# Fitting a nanobody to a SUKH superfamily protein

The target, a SUKH superfamily protein from Arachnia propionica or possibly one domain of it: MRHISFETARTWIERLAGLPAPVRMEDIPGLAAEFGWEPTNIESRYRYEGGGDAQIILASGNDETGKLYNVNFDLVRNWREDFAGNVVVVDWWPRYVEAFCAVWGEPWSVMTDPSTLIWKLHEQGYVEIYLKPTLIACYFTTSDWTEERW

The starting binder, a 124-residue nanobody: DVQLVESGGGLVQPGGSLRLSCAYSGSGFSPLYMDWYRQAPGKERELVAGIEIIDDTTADSTNYADSVKGRFTISRDSAKNTVYLQMNSLKPEDTAVYYCNAEVLLNHRSHDYWGQGTQVTVSS

This is the structural model for those sequences.
Amino acid sequence: MRHISFETARTWIERLAGLPAPVRMEDIPGLAAEFGWEPTNIESRYRYEGGGDAQIILASGNDETGKLYNVNFDLVRNWREDFAGNVVVVDWWPRYVEAFCAVWGEPWSVMTDPSTLIWKLHEQGYVEIYLKPTLIACYFTTSDWTEERW
Amino acid sequence: DVQLVESGGGLVQPGGSLRLSCAYSGSGFSPLYMDWYRQAPGKERELVAGIEIIDDTTADSTNYADSVKGRFTISRDSAKNTVYLQMNSLKPEDTAVYYCNAEVLLNHRSHDYWGQGTQVTVSS
Repeated sequence: MRHISFETARTWIERLAGLPAPVRMEDIPGLAAEFGWEPTNIESRYRYEGGGDAQIILASGNDETGKLYNVNFDLVRNWREDFAGNVVVVDWWPRYVEAFCAVWGEPWSVMTDPSTLIWKLHEQGYVEIYLKPTLIACYFTTSDWTEERW
Repeated sequence: DVQLVESGGGLVQPGGSLRLSCAYSGSGFSPLYMDWYRQAPGKERELVAGIEIIDDTTADSTNYADSVKGRFTISRDSAKNTVYLQMNSLKPEDTAVYYCNAEVLLNHRSHDYWGQGTQVTVSS
């Protein structure tokens, strides 16, 4: 079972949102070192072990302009996909929702299938969490990403 | 687009072995997870084995369902864009349709892709 605390996620999201816009892919390696994200031989991928089992952190953007589009990580993932672990994933959902709302207020958008909450951040960008049976995912998305509107 | 093609299923006697293959193809994607699932008639689909792909050179992280641990082995050949499931000491309970699944990075977001499945039947 993989788990990123709300406070760790908040630290990452606020740091990213506080960068001068447009956020650039070249800004990420310095932040990765600060956050304990280990680089891999694939530029968009970092390895993070601070939540127990290692997970992949994705930082993806435009190769031509160098603009960051999003950072993605799992708040919770039951990689074994057993019933007991899936119950734990579902139990975490309302806790994350409460924590995100406490910091960023009412969601800017709410979607279903999957259950998805999106906040527009004051400084820049968006934060999104969604619930699947086996995981809770998180994205920080810059305003430069327009391909997949909610 | 990403395409997954399973092969290697069939009929085998209890105690026998099979090797399943999942060939993946497409452009502009980067695989993150490659998994084998199975679904028996009247049952929910379950994860059998999975590989987390850190990068092209780091040893993969693997996991197994308790019911197959020690009997099944998942492996990857990145040069051939193929994931394998070696199934040994097969039991009638292993009878199912086996599916390959990939979670990939495509167009800057994660997506799930599924193969069509391959039947494995363990019967005397």

The site lies largely on the target's strands, where hydrophobic Ile56 and Leu58 sit among polar residues such as Arg45, Asn72, Asp74 and Arg77. Target loops add Thr40 to Ile42 and Trp79 to Glu81. The nanobody meets this surface with its three binding loops, CDR1 to CDR3, and part of its framework. Numbering is sequential along each chain and follows no antibody scheme.

All structures and changes in binding here are computed, and none has been checked by measurement. Each round edits the parent sequence, meaning the best design so far.

## CDR1 and CDR2

Round 1. The binder's Leu32, in CDR1, rests against the target's Ile56 and Leu58. What follows from changing leucine 32 to aspartate?

Prediction: Computed binding goes down sharply, and leucine stays. The variant cannot be placed reliably on the target, so its contacts are unknown. A charged carboxylate probably pays heavily for giving up water beside hydrophobic side chains.

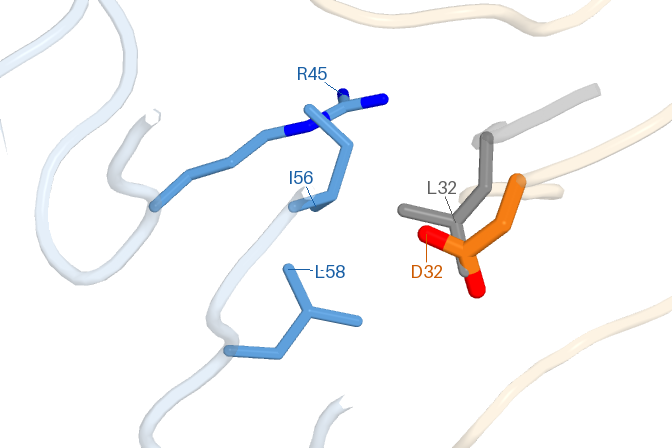
Leucine 32 to aspartate, with the old side chain gray, the new one orange, and the target's Arg45, Ile56 and Leu58 blue. Only one of the repeated predictions is pictured each time, with dashes for its possible hydrogen bonds; the discussion ignores those that don't recur across predictions.

Round 2. Next along CDR1, Tyr33 lies against the target's Arg77 and Trp79 and hydrogen-bonds to its Arg2. How does tyrosine 33 to glycine fare?

Prediction: The variant is expected to be a weaker binder and is set aside. Glycine makes no lasting contact, and the binder's Ser61 and His108 lose touch with the target's Trp79 and Gly61, respectively. The ring likely supplies a packing surface that glycine cannot replace.

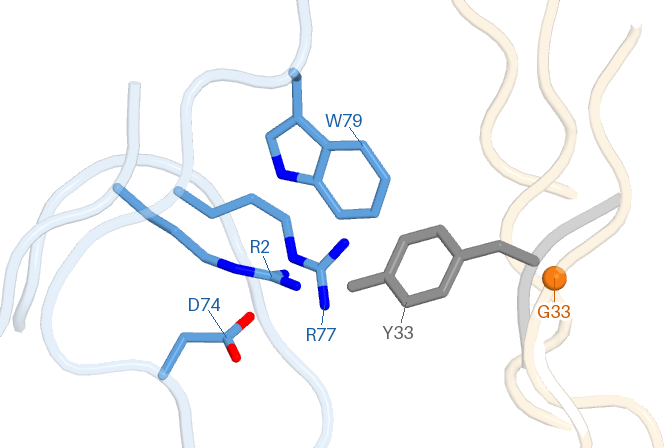
Tyrosine 33 to glycine, near the target's Arg2, Arg77 and Trp79.

Round 3. In CDR2, Glu52 forms a salt bridge with the target's Arg2 and touches its Ile56 and Trp79, while the binder's Thr58 has no regular partner. What happens with glutamate 52 to glutamine plus threonine 58 to serine?

Prediction: Predicted affinity increases, and both edits enter the parent sequence. Gln52 keeps the packing and trades the salt bridge for a hydrogen bond to the target's Ala54 backbone. The binder's Ser58 remains unengaged, and its Tyr33 lets go of the target's Arg2. A neutral amide may suit these hydrophobic neighbours better, though the two edits' effects cannot be separated.

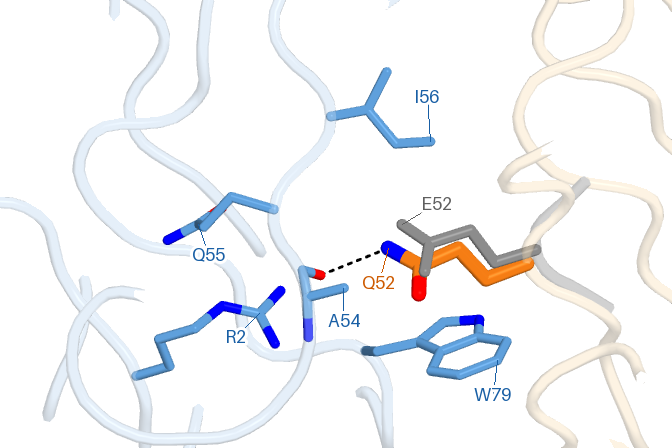
Glutamate 52 to glutamine, among the target's Arg2, Ala54, Ile56 and Trp79.

Round 4. The binder's Tyr33 still leans on the target's Arg77 and Trp79. What does tyrosine 33 to aspartate do?

Prediction: This design is predicted to bind much more weakly and is dropped. Asp33 forms a salt bridge with the target's Arg77 but sits near its negatively charged Glu81, and the binder's Leu32, Tyr37 and Gln52 shed contacts. The new charge pair apparently cannot offset the repulsion and the missing ring.

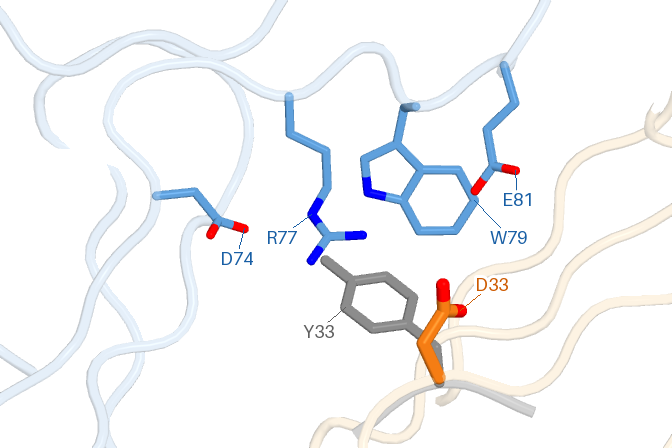
Tyrosine 33 to aspartate, beside the target's Arg77, Trp79 and Glu81.

Round 5. Asp55 of CDR2 nestles against the target loop of Thr40, Asn41 and Ile42. What should we expect from aspartate 55 to arginine?

Prediction: It is a far poorer predicted binder, so aspartate remains. No dependable bound arrangement emerges. Arginine may be too long for this spot, and its positive charge may be unwelcome near the target's Arg45.

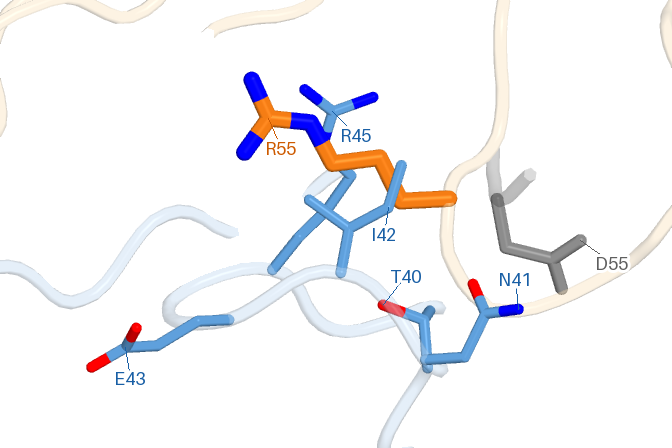
Aspartate 55 to arginine, overlaid on the parent's pose beside the target's Thr40, Asn41, Ile42 and Arg45.

## CDR1, CDR3 and the target's strands

Round 6. The binder's Leu32 covers the target's Ile56 and Leu58, while Arg109 of CDR3 pairs with the target's Glu128 and touches its Tyr139 and Trp145. What comes of leucine 32 to arginine together with arginine 109 to histidine?

Prediction: Predicted affinity decreases steeply, and neither edit is kept. The modelled complex is too uncertain to reveal contacts. Putting charge on the hydrophobic patch could explain the drop, as in round 1, but losing the salt bridge could also contribute.

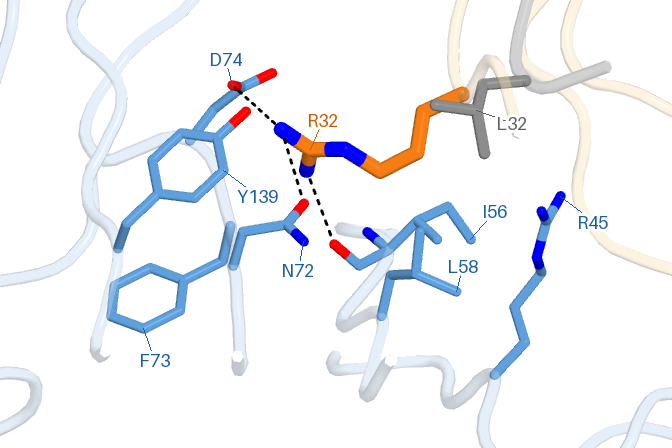
Leucine 32 to arginine, with target residues including Ile56 and Leu58.

Round 7. Leu105 of CDR3 touches the target's Leu58. How does the design respond to leucine 105 to tryptophan?

Prediction: It is predicted to bind more tightly and becomes the parent sequence. Trp105 still meets the target's Leu58, spreads over its Ser60, Asn70, Asn72 and Tyr139, and hydrogen-bonds to Ser60. The binder's His108 also gains contact with the target's Trp145. The broad indole probably covers surface beyond leucine's reach while offering a hydrogen-bond donor.

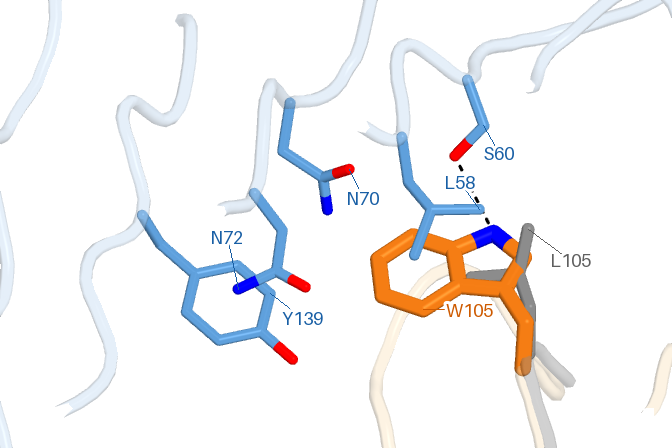
Leucine 105 to tryptophan, facing the target's Leu58, Ser60, Asn70, Asn72 and Tyr139.

Round 8. Pro31 of CDR1 hydrogen-bonds through its backbone to the target's Arg45. What is the effect of proline 31 to valine?

Prediction: Computed binding is about the same, and the parent sequence keeps proline. Val31 makes the same backbone bond, which plausibly explains why the exchange matters so little.

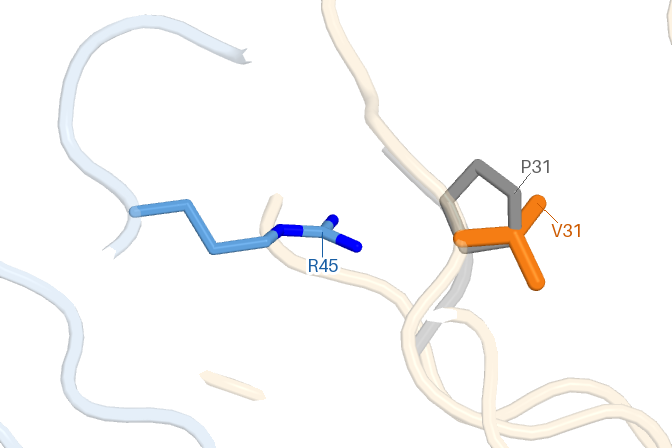
Proline 31 to valine, next to the target's Arg45.

Round 9. The binder's Tyr33 now hydrogen-bonds to the target's Arg77, besides lying against that residue and Trp79. Where does tyrosine 33 to tryptophan lead?

Prediction: The variant is expected to be a much weaker binder and is discarded. It finds no trustworthy position on the target, perhaps because the larger ring does not fit. Taken with glycine and aspartate, this suggests a space suited to a ring of tyrosine's size.

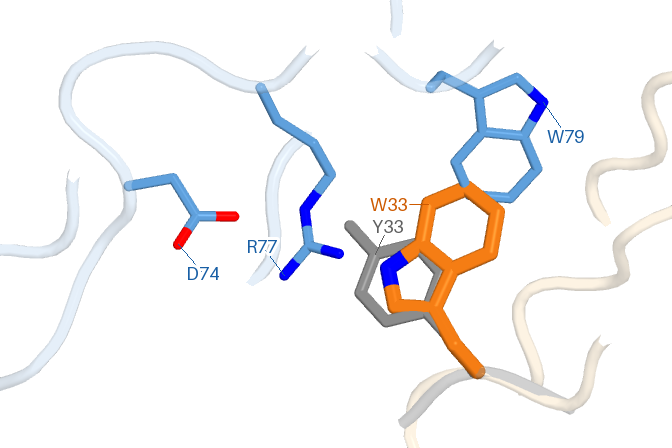
Tyrosine 33 to tryptophan, overlaid on the parent's pose near the target's Asp74, Arg77 and Trp79.

Round 10. Ser110 of CDR3 uses its backbone to hydrogen-bond to the target's Tyr139. What about serine 110 to arginine?

Prediction: Computed binding goes up, and the edit is carried forward. Arg110 retains that bond, forms a salt bridge with the target's Asp74, and hydrogen-bonds to its Asn72 and Ile56 backbone. This network seems to outweigh the nearby positive charge of the target's Arg77, along with the loss of the binder's Tyr33 bond to Arg77 and its Ile54 contact with the target's Arg47.

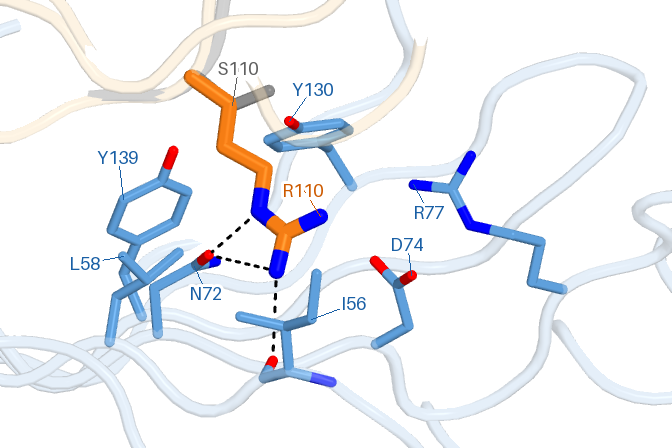
Serine 110 to arginine, among the target's Ile56, Asn72, Asp74, Arg77 and Tyr139.

## Around the target's Ile42 and Arg45

Round 11. Ser30 of CDR1 hydrogen-bonds to the target's Arg45. How does serine 30 to arginine compare?

Prediction: It is a poorer predicted binder, so serine stays. Arg30 settles against the target's Ile42 and gives up the bond to Arg45. Although some contacts appear elsewhere, the binder's Asp55 and Trp105 lose hydrogen bonds. A small hydroxyl likely suits the target's arginine better than another positive charge does.

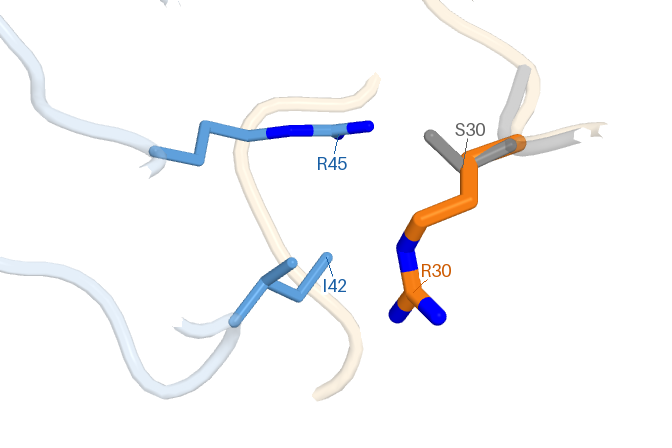
Serine 30 to arginine, beside the target's Ile42 and Arg45.

Round 12. In CDR2, Gln52 bonds to the target's Ala54 backbone and touches its Ile56 and Trp79, while the backbone of the binder's Ile53 bonds to the target's Arg45. What results from glutamine 52 to glutamate with isoleucine 53 to valine?

Prediction: Predicted affinity decreases greatly, and both edits are rejected. Glu52 regains the salt bridge to the target's Arg2 at the expense of the Ala54 bond, and Val53 preserves its backbone bond. The binder's Ile54 comes away from the target's Arg45 and Ile56, and its Asp55 from the target's Thr40. CDR2 may have shifted, through either edit or both.

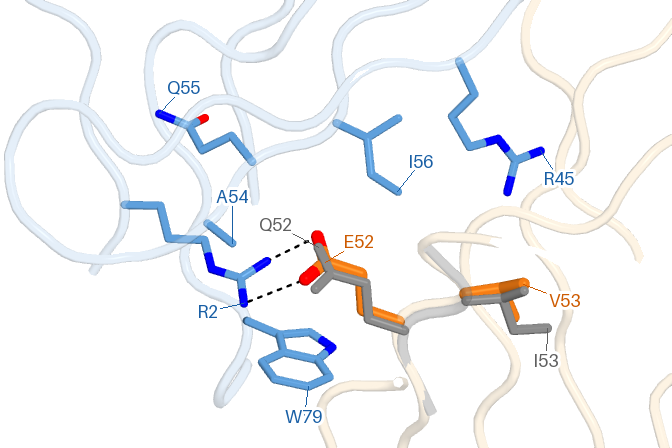
Glutamine 52 to glutamate and isoleucine 53 to valine, with the target's Arg2, Arg45, Ala54, Ile56 and Trp79.

Round 13. Pro31 of CDR1 and Asp56 of CDR2 make backbone hydrogen bonds to the target's Arg45 and Asn41, respectively. What if we combine proline 31 to tyrosine with aspartate 56 to glutamate?

Prediction: The combination is predicted to bind more weakly, leaving the parent sequence unchanged. Both backbone bonds survive, Glu56 reaches the target's Ile42, and the binder's Tyr33 bonds to the target's Arg77 again. Contacts lost at the binder's Ile54, Asp55 and Trp105 may outweigh these gains, but neither edit can be singled out.

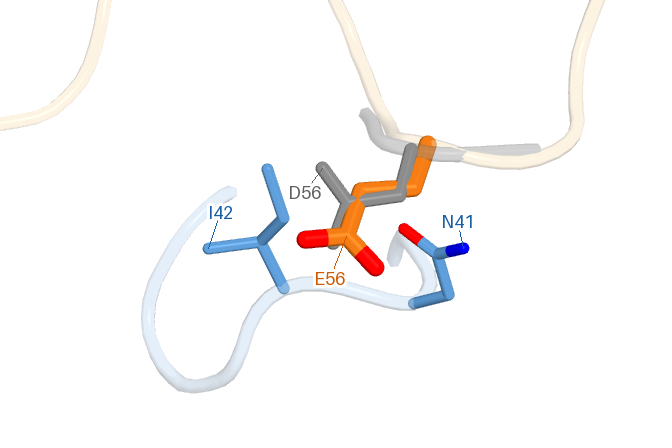
Aspartate 56 to glutamate, near the target's Asn41 and Ile42.

## Polar contacts across the three loops

Round 14. Thr57 of CDR2 only grazes the target's Asn41, while Arg110 of CDR3 engages the target's Ile56, Asn72, Asp74 and Tyr139. What do threonine 57 to alanine and arginine 110 to glutamine do together?

Prediction: Computed binding goes down, and the pair is not adopted. Ala57 remains marginal, while Gln110 holds only the backbone bond to the target's Tyr139. Losing arginine's salt bridge and hydrogen bonds is a plausible cause, though the alanine may also play a part.

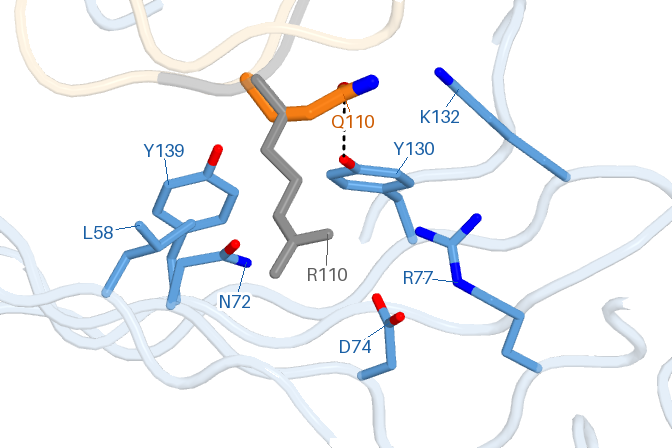
Arginine 110 to glutamine, facing the target's Asn72, Asp74, Arg77 and Tyr139.

Round 15. The binder's Ser30 still has its hydrogen bond to the target's Arg45. What happens with serine 30 to glycine?

Prediction: This variant is expected to be a weaker binder, and serine is retained. Gly30 scarcely reaches Arg45, although the binder's Arg110 picks up contact with the target's Leu58. Since a larger and a smaller replacement both lose the hydrogen bond, the serine hydroxyl probably matters.

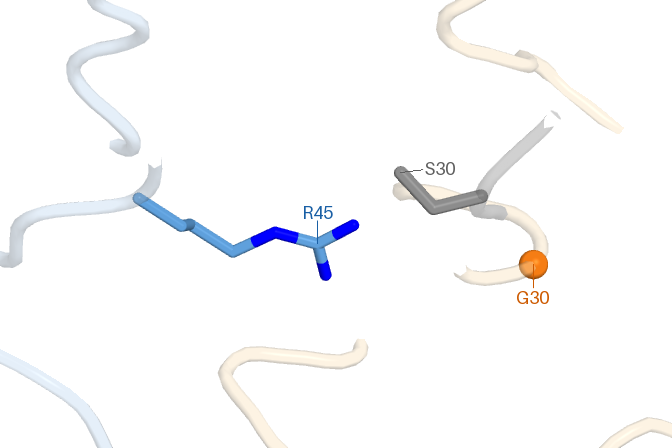
Serine 30 to glycine, next to the target's Arg45.

Round 16. In CDR3, Arg109 pairs with the target's Glu128 and lies on its Tyr139, while Arg110 maintains its network around the target's Asp74. What follows from arginine 109 to threonine plus arginine 110 to serine?

Prediction: The result is a far poorer predicted binder, and both arginines stay. Thr109 hydrogen-bonds to the target's Tyr139 and Arg149, while Ser110 merely brushes the target's Tyr130 and Tyr139. Short neutral side chains likely cannot make up for the lost salt bridges, though the share due to position 109 is unknown.

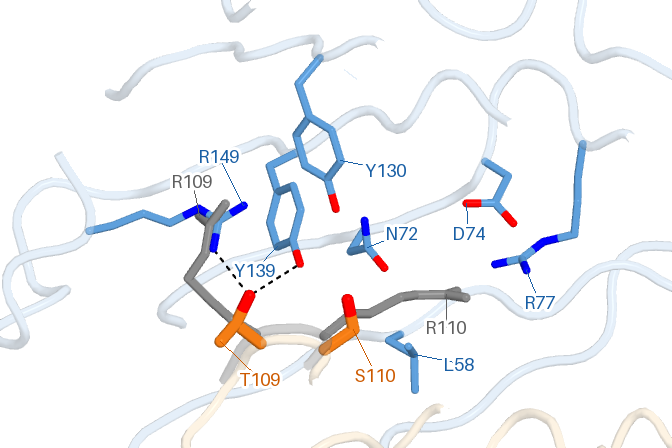
Arginine 109 to threonine and arginine 110 to serine, with the target's Asp74, Tyr130, Tyr139 and Arg149.

## The whole interface

The best design overall: DVQLVESGGGLVQPGGSLRLSCAYSGSGFSPLYMDWYRQAPGKERELVAGIQIIDDTSADSTNYADSVKGRFTISRDSAKNTVYLQMNSLKPEDTAVYYCNAEVWLNHRRHDYWGQGTQVTVSS

It carries glutamate 52 to glutamine, threonine 58 to serine, leucine 105 to tryptophan and serine 110 to arginine. It is predicted to bind much more tightly than the starting nanobody, and its interface is modelled with confidence.

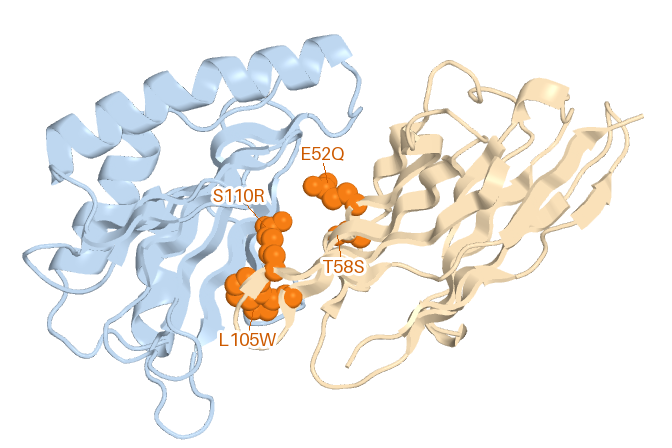
The final complex, with the target pale blue, the binder pale orange, and side chains that differ from the start as orange spheres.

What does this target want from a binder? In CDR1, the predictions favor a small hydroxyl at position 30 for the target's Arg45, a hydrophobic side chain at 32 for its Ile56 and Leu58, and tyrosine at 33 against its Arg77 and Trp79. Position 31 works through its backbone and tolerates valine.

In CDR2, they favor short aspartate over arginine at 55 and, on the evidence of paired edits only, neutral glutamine at 52. In CDR3, they favor a broad aromatic at 105 and arginine at 110, reaching the target's Asn72 and Asp74. The binder's Arg109 looks worth keeping opposite the target's Glu128, although it is never edited alone.

The predictions argue against charging the binder's position 32, shrinking or enlarging its ring at 33, and stripping CDR3 of its arginines. A new salt bridge does not by itself raise predicted affinity here: it appears to help when the packing around it is largely preserved.